# Designing a nanobody against a cupredoxin domain

The target is a cupredoxin domain-containing protein from uncultured Tolumonas sp.

Target sequence: MKSALFALSLVIATSMFSSGCYSKETMDSPPQKANTSPATMNTTSMMNVSIMGFAFNPENVTVKMGSSITWTNQDRAPHTITSDDGSWDSGKIMQNGKYTHKFDKAGTFTYYCAVHPSMKGTIIVTP

Starting nanobody, numbered sequentially along the chain: QVQLVESGGGLVQSGDSLRLSCTASGRTYSIRSMGWYRQAPGKRRELVADINRFGNTSYADSVKGRFTISRDNTKDTVYLQMNSLKPEDTAVYYCNALTLDRNYDYWGKGTQVTVSS

The predicted pose of the binder on its target:
């Protein structure tokens, strides 16, 4: 039995150049400048997708290979992030729950919610 | 076509443990996840615990630390170990399965768990 609730789409075009860097190494000599020392940062990023209103927000995401995406379920209903090709699946995520997946291969990866199969999303992973 | 049969419900006292089982039959190769929902009188059915074919588990906040879902190595049976039971856990517990048929999920008939104080 399927339940549908109102969808509120929050349009967030989130471009992710994250200082997360990749972290390591690189943190050994901040001179006078920069409050930040960005010259040594890796370019991989962390992207956030909100599950709200029975939709993935944003529905379409582009990230660089090696980036991670974190989904957060803001609905009361449980949801999944289930790849269409069957290779990965978050399991059911409760309200406020999170799932993170790292994308290590370039390509286009589509997914859906297995509890609410009309909920779909696309991840484009660039080299 | 998947059939789900629950067992292990019953009447217990507060603080007791109980173990539920759900065994699937039919086209079990199509199952992506199995888990448990519960419904108490006057309340909505709520997800309690779930485990998918990759071993990812989820739990309602109200049962974390007390309940454990596990799967038989064959993946045809899941168990819900319920420890430190409280009267608030009183409900009918339903097994649920998601399968490759994206338009349908499957439900057992339910098993009653009653926790007296």
């Amino acid at each position: 039995m399927k339940s549908a609730l109102f969808a509120l789409s929050l349009v967030i075009a989130t471009s992710m150049f994250s200082s997360g860097c990749y972290s390591k190494e690189t943190m050994d000599s901040p001179p006078q400048k920069a409050n930040t020392s960005p010259a040594t940062m890796n370019t991989t990023s962390m992207m956030n997708v909100s599950i709200m209103g029975f939709a993935f927000n944003p529905e379409n995401v582009t990230v660089k290979m090696g980036s991670s995406i974190t989904w957060t379920n803001q609905d009361r209903a449980p949801h999944t992030i289930t790849s269409d090709d069957g290779s990965w699946d978050s399991g059911k995520i409760m309200q406020n729950g999170k799932y993170t997946h790292k994308f290590d291969k370039a390509g286009t990866f589509t997914y859906y919610c297995a509890v609410h199969p009309s909920m779909k999303g696309t991840i484009i992973v660039t080299p | 076509q998947v059939q789900l049969v629950e067992s292990g419900g019953g009447l217990v006292q507060s603080g007791d443990s109980l173990r539920l089982s759900c065994t699937a039959s039919g086209r079990t190769y199509s199952i992506r996840s199995m888990g448990w929902y519960r419904q108490a009188p006057g309340k909505r059915r709520e997800l309690v615990a779930d485990i998918n074919r990759f071993g990812n588990t989820s739990y309602a906040d109200s049962v974390k630390g007390r309940f454990t879902i596990s799967r038989d190595n064959t993946k045809d049976t899941v168990y819900l170990q319920m420890n430190s039971l409280k009267p608030e856990d009183t409900a009918v517990y339903y097994c649920n399965a998601l399968t490759l048929d994206r338009n349908y999920d499957y439900w057992g008939k339910g098993t009653q768990v009653t926790v007296s104080s």

All structures and binding outcomes here are computational predictions, and none has been measured.

1. Does R53N/F54K/S58Y improve predicted recognition of the target? In the starting design, our first template, all three sit in CDR2. R53 and S58 hydrogen-bond to the backbone of target G86 and K92, respectively, while F54 rests against target S87, W88 and D89. No, predicted recognition is far worse, and the template stays. The model cannot place this design reliably. Losing the aromatic ring at 54 or adding bulk at 58 could be responsible, but their effects cannot be separated here.

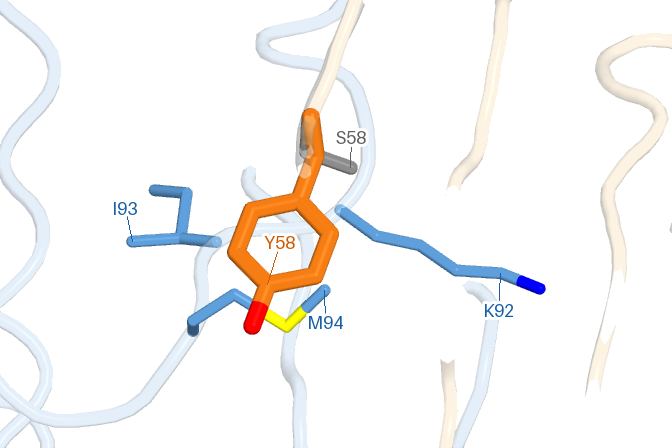
S58Y is overlaid on the template's pose near target K92, I93 and M94, with the old side chain gray, the new one orange and target residues blue. These views use one predicted model apiece and draw its polar contacts as dashes; the text goes by what most predictions agree on, which may be fewer bonds.

2. Is D105E bad news for predicted binding? D105, in CDR3, has no steady contact with the target. Yes, it is very bad news, and the mutation is dropped. The longer E105 forms a salt bridge with target K92, and binder R32 gains one with target D89. These favorable-looking contacts do not explain the decline.

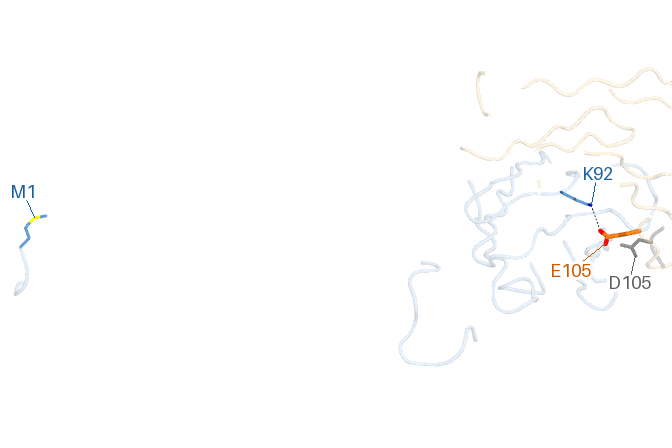
D105E is shown with target M1 and K92.

3. Would R32K/L98I/R102K/N103D be preferred over the template for engaging the target? R32 in CDR1 and N103 in CDR3 make no steady contact. Also in CDR3, L98 lies against target K92 and A114, while R102 forms a salt bridge with target D84, hydrogen-bonds to Y112 and leans on Y112 and P117. No, the template is predicted to bind far better and is kept. K32 gains a hydrogen bond to target Y112, but I98 retains only A114, and neither K102 nor D103 engages the target. Losing these CDR3 contacts without enough compensation may contribute, though no mutation is tested alone.

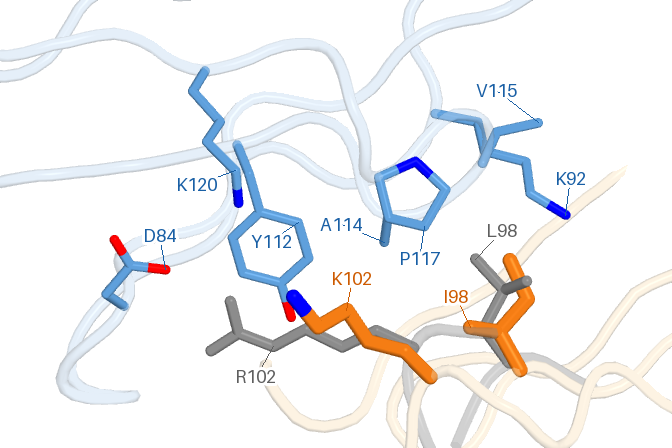
L98I and R102K are shown with target residues including D84, K92, Y112, A114 and P117.

4. Does R53N alone confer better predicted recognition? R53, in CDR2, hydrogen-bonds to the backbone of target G86. Yes, predicted recognition improves, and this design becomes the template. The shorter, neutral N53 makes no steady contact, so the contacts do not account for the gain. The bond to G86 appears dispensable, which points to the other mutations as the trouble in design 1.

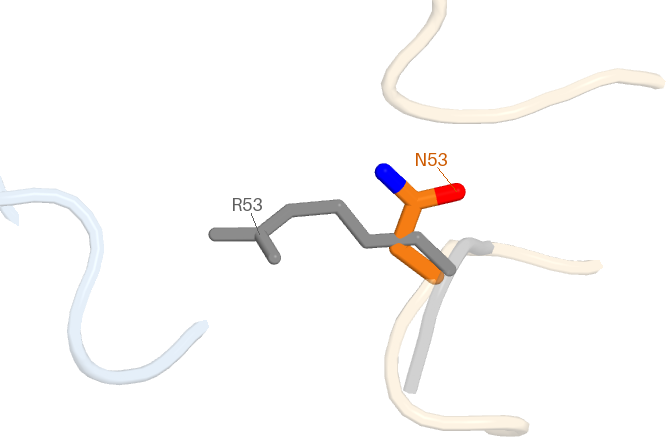
R53N is shown with the earlier binder overlaid on the new pose and no target residue close enough to draw.

5. Does S58F spell trouble for predicted binding? S58, in CDR2, hydrogen-bonds to the backbone of target K92. Yes, predicted binding is far worse, and S58 stays. No dependable pose emerges. Phenylalanine lacks the serine hydroxyl and probably needs more room than exists so close to the target's backbone. Crowding would also fit the tyrosine in design 1.

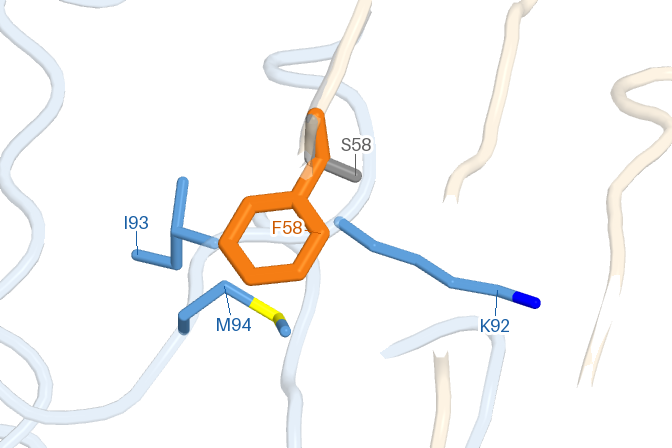
S58F is overlaid on the template's pose beside target K92, I93 and M94.

6. Would D105E be preferred over the template now that N53 is in place? D105, in CDR3, still has no steady target contact. No, the template is predicted to bind better and remains. The pose shifts, and E105 only grazes target K92 and V115. Binder R32 gains a salt bridge with target D89 and a hydrogen bond to Y112. Again, the added contacts do not explain the result.

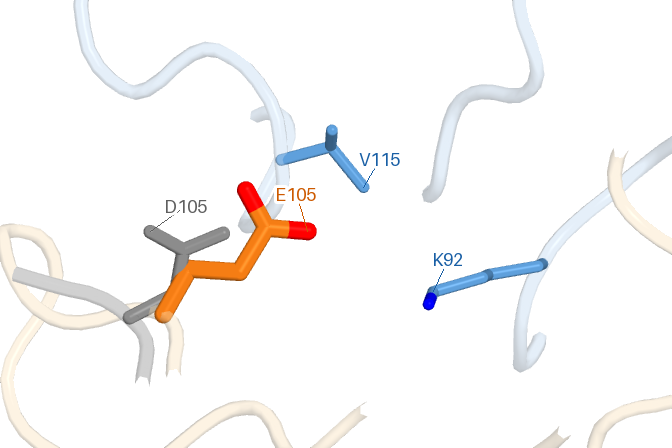
D105E is shown with target K92 and V115.

7. Does F54V/N56Y/Y59H/R102W improve predicted recognition? In CDR2, F54 covers target S87 to D89, N56 hydrogen-bonds to the D89 backbone and touches S90, and Y59 brushes M94. In CDR3, R102 engages target D84, Y112 and P117. No, predicted recognition worsens greatly, and the template is unchanged. The design's position on the target is uncertain. Valine may cover too little of the target loop and tyrosine may crowd position 56, but neither can be singled out.

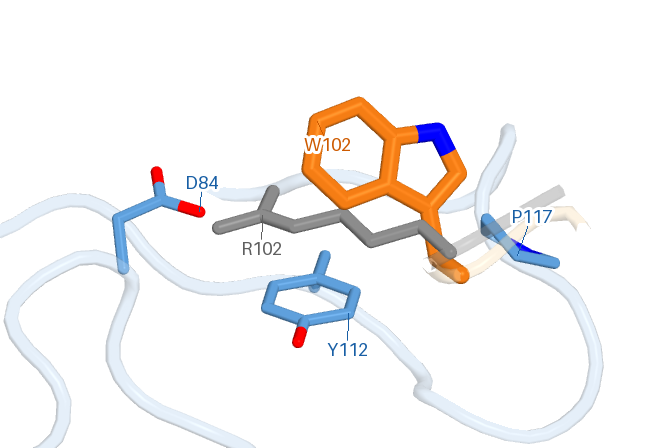
R102W is overlaid on the template's pose near target D84, Y112 and P117.

8. Is F54S bad news for predicted binding? The CDR2 ring of F54 lies across target S87, W88 and D89. Yes, the prediction is far worse, so F54 stays. This mutation alone leaves the model without a trustworthy pose. A small polar serine probably cannot replace the broad nonpolar face that the ring presents to this loop.

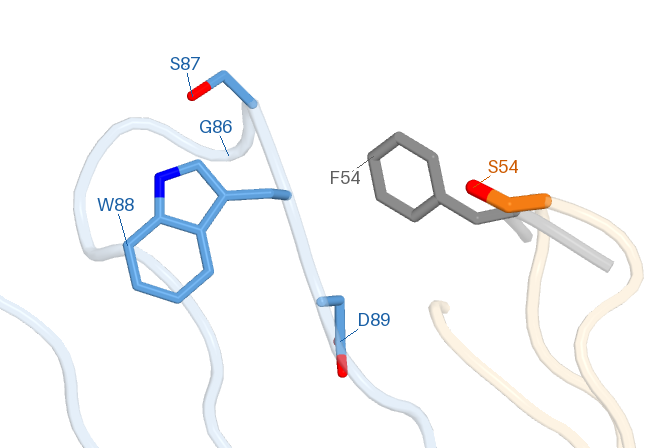
F54S is overlaid on the template's pose beside target G86, S87, W88 and D89.

9. Would D50H/F54I/Y59W be favored over the template? In CDR2, D50 lies against target K92 and forms a salt bridge with it, F54 covers target S87 to D89, and Y59 lightly touches M94. No, the template is expected to bind far better and is retained. The design cannot be placed with confidence. Histidine removes a negative charge beside the lysine, and isoleucine is nonpolar but lacks a flat ring. Either change could matter.

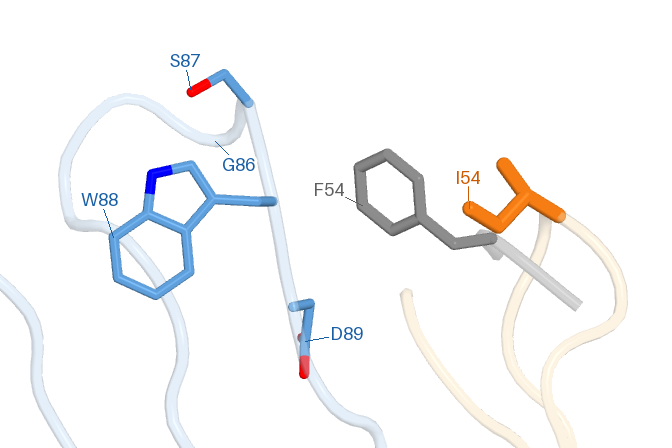
F54I is overlaid on the template's pose beside target G86 to D89.

10. Does M34T/N52S/L100R/R102Y confer better predicted recognition? M34 in CDR1 and L100 in CDR3 make no steady contact. N52 in CDR2 hydrogen-bonds to the backbone of target D89, and R102 in CDR3 engages target D84, Y112 and P117. Yes, predicted recognition improves, and all four mutations enter the template. S52 keeps the backbone bond, while T34, R100 and Y102 have no steady partners. The pose shifts, and binder R32 gains a salt bridge with target D89 and a hydrogen bond to Y112. Binder D50 trades its salt bridge with target K92 for a bond to that residue's backbone, and binder N56 loses its bond to D89. Binder R44 no longer sits near the like-charged target R76. The new fit may explain the gain, though no single mutation can be credited. R102's contacts are evidently replaceable in this setting.

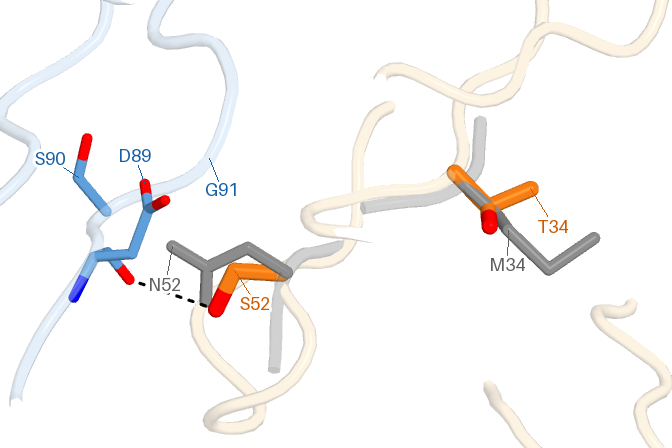
N52S and M34T are shown near target D89, S90 and G91, with the earlier binder overlaid on the new pose.

11. Is Y29S/Y104K/D105E bad news for predicted binding? Y29 in CDR1 and Y104 in CDR3 have no steady contacts, while D105 in the current template forms a salt bridge with target K92. No, it is good news, and this design becomes the template. E105 keeps the salt bridge, S29 and K104 make no steady contact, and binder N103 gains a hydrogen bond to target Y112. CDR3 may sit more favorably as a result. D105E alone hurt in designs 2 and 6, so either its effect depends on the surrounding sequence or the other mutations outweigh it.

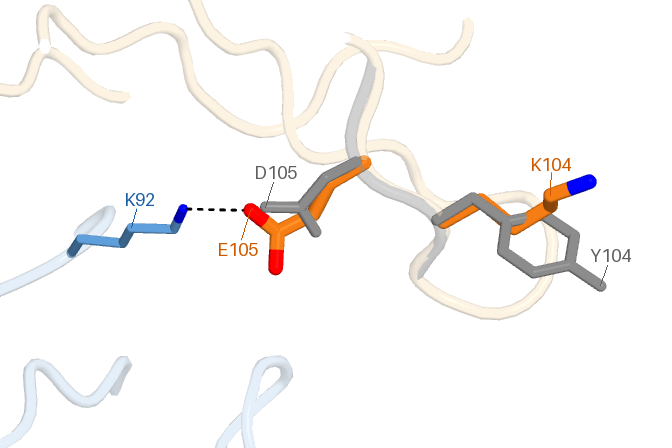
D105E and Y104K are shown with target K92.

12. Would F54L/N56G/L98Y be preferred over the template? In CDR2, F54 covers target S87 to D89, and N56 now hydrogen-bonds to the S90 backbone and touches S90 and Y99. In CDR3, L98 rests against target K92. No, the template is predicted to bind far better and stays. No reliable pose is found. Leucine gives up the ring, glycine removes a contacting side chain, and tyrosine may crowd the lysine, so several causes are plausible.

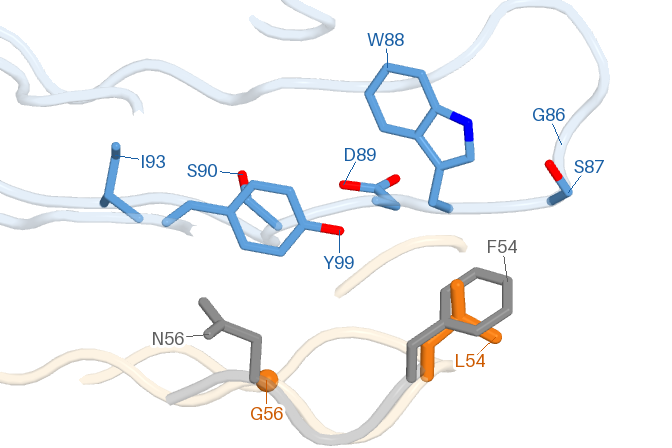
F54L and N56G are shown with target G86 to S90, I93 and Y99.

13. Does S33A/D50A/Y59I/N96V improve predicted recognition? S33 in CDR1 grazes target G91 and K92. In CDR2, D50 lies against target K92 and bonds to its backbone, and Y59 brushes M94. N96 in CDR3 also hydrogen-bonds to target K92. No, predicted recognition is far worse, and the mutations are discarded. The model settles on no convincing pose. Nonpolar replacements at 50 and 96 probably deprive the lysine of polar partners, although the design does not isolate that effect.

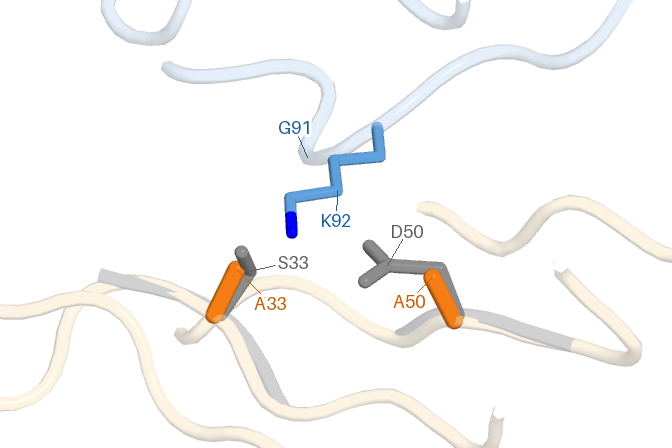
D50A and S33A are overlaid on the template's pose beside target G91 and K92.

14. Does S33L/N56L/S58F spell trouble for predicted binding? S33 in CDR1 lightly touches target G91 and K92. In CDR2, N56 engages target S90 and Y99, and S58 now lies against I93 and hydrogen-bonds to the M94 backbone. Yes, the prediction is far worse, and the template holds. The pose is unreliable. All three replacements trade hydrogen-bonding groups for nonpolar ones, and S58F may suffice to explain the result, given design 5.

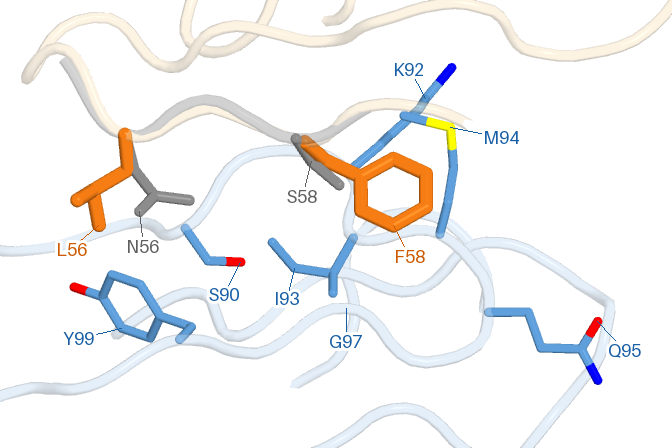
S58F and N56L are overlaid on the template's pose near target residues including S90, I93, M94 and Y99.

15. Would R32N/S58Y/N96D be favored over the template? R32 in CDR1 forms a salt bridge with target D89 and hydrogen-bonds to Y112. S58 in CDR2 meets target I93 and M94, and N96 in CDR3 bonds to target K92. No, the template is expected to bind far better and is kept. The design has no dependable placement. Asparagine lacks arginine's charge and reach, and tyrosine probably crowds position 58, so any merit of an aspartate at 96 remains unknown.

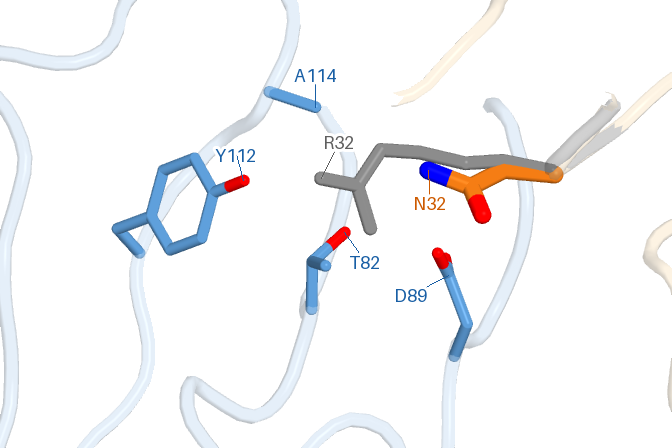
R32N is overlaid on the template's pose near target T82, D89, Y112 and A114.

The best design overall is design 11, which carries Y29S/M34T/N52S/R53N/L100R/R102Y/Y104K/D105E. Its interface is modelled with confidence, and it is predicted to bind far better than the starting nanobody.

Final sequence: QVQLVESGGGLVQSGDSLRLSCTASGRTSSIRSTGWYRQAPGKRRELVADISNFGNTSYADSVKGRFTISRDNTKDTVYLQMNSLKPEDTAVYYCNALTRDYNKEYWGKGTQVTVSS

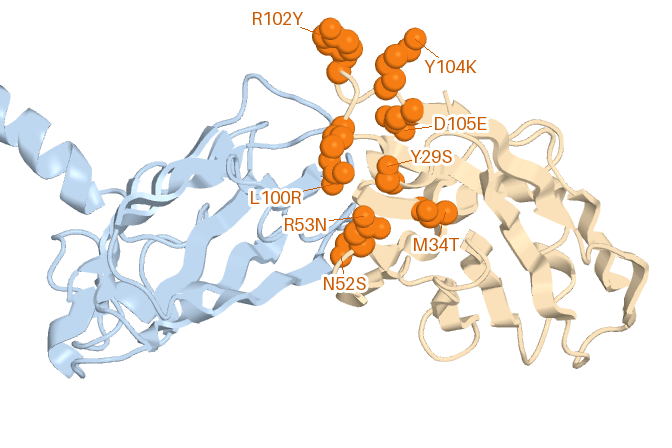
The final complex shows the target in pale blue, the binder in pale orange and the side chains that differ from the start as orange spheres.

The predictions favor a binder that follows the target from S87 to M94 and surrounds K92. Binder Y37, D50, N96 and E105 give that lysine polar or acidic partners, while L47 and L98 supply nonpolar contact. Framework L47 also meets target P78 and M94. Along CDR2, the favored pattern is a phenylalanine at 54 over target S87 to D89, with compact polar residues at 52, 56 and 58 bonding to the backbone of target D89, S90 and M94. A long, positive R32 reaches target D89 and shares Y112 with the polar binder N103, which also touches target A114.

The predictions most clearly discourage shrinking F54 to serine or putting a bulky ring at 58, since each change is damaging alone. Every other replacement tried at 54 also belongs to a much poorer design, as does stripping polar partners from target K92, though that evidence comes from combined mutations. The original arginine contacts at 53 and 102 can be given up, and an added salt bridge does not by itself ensure better predicted binding.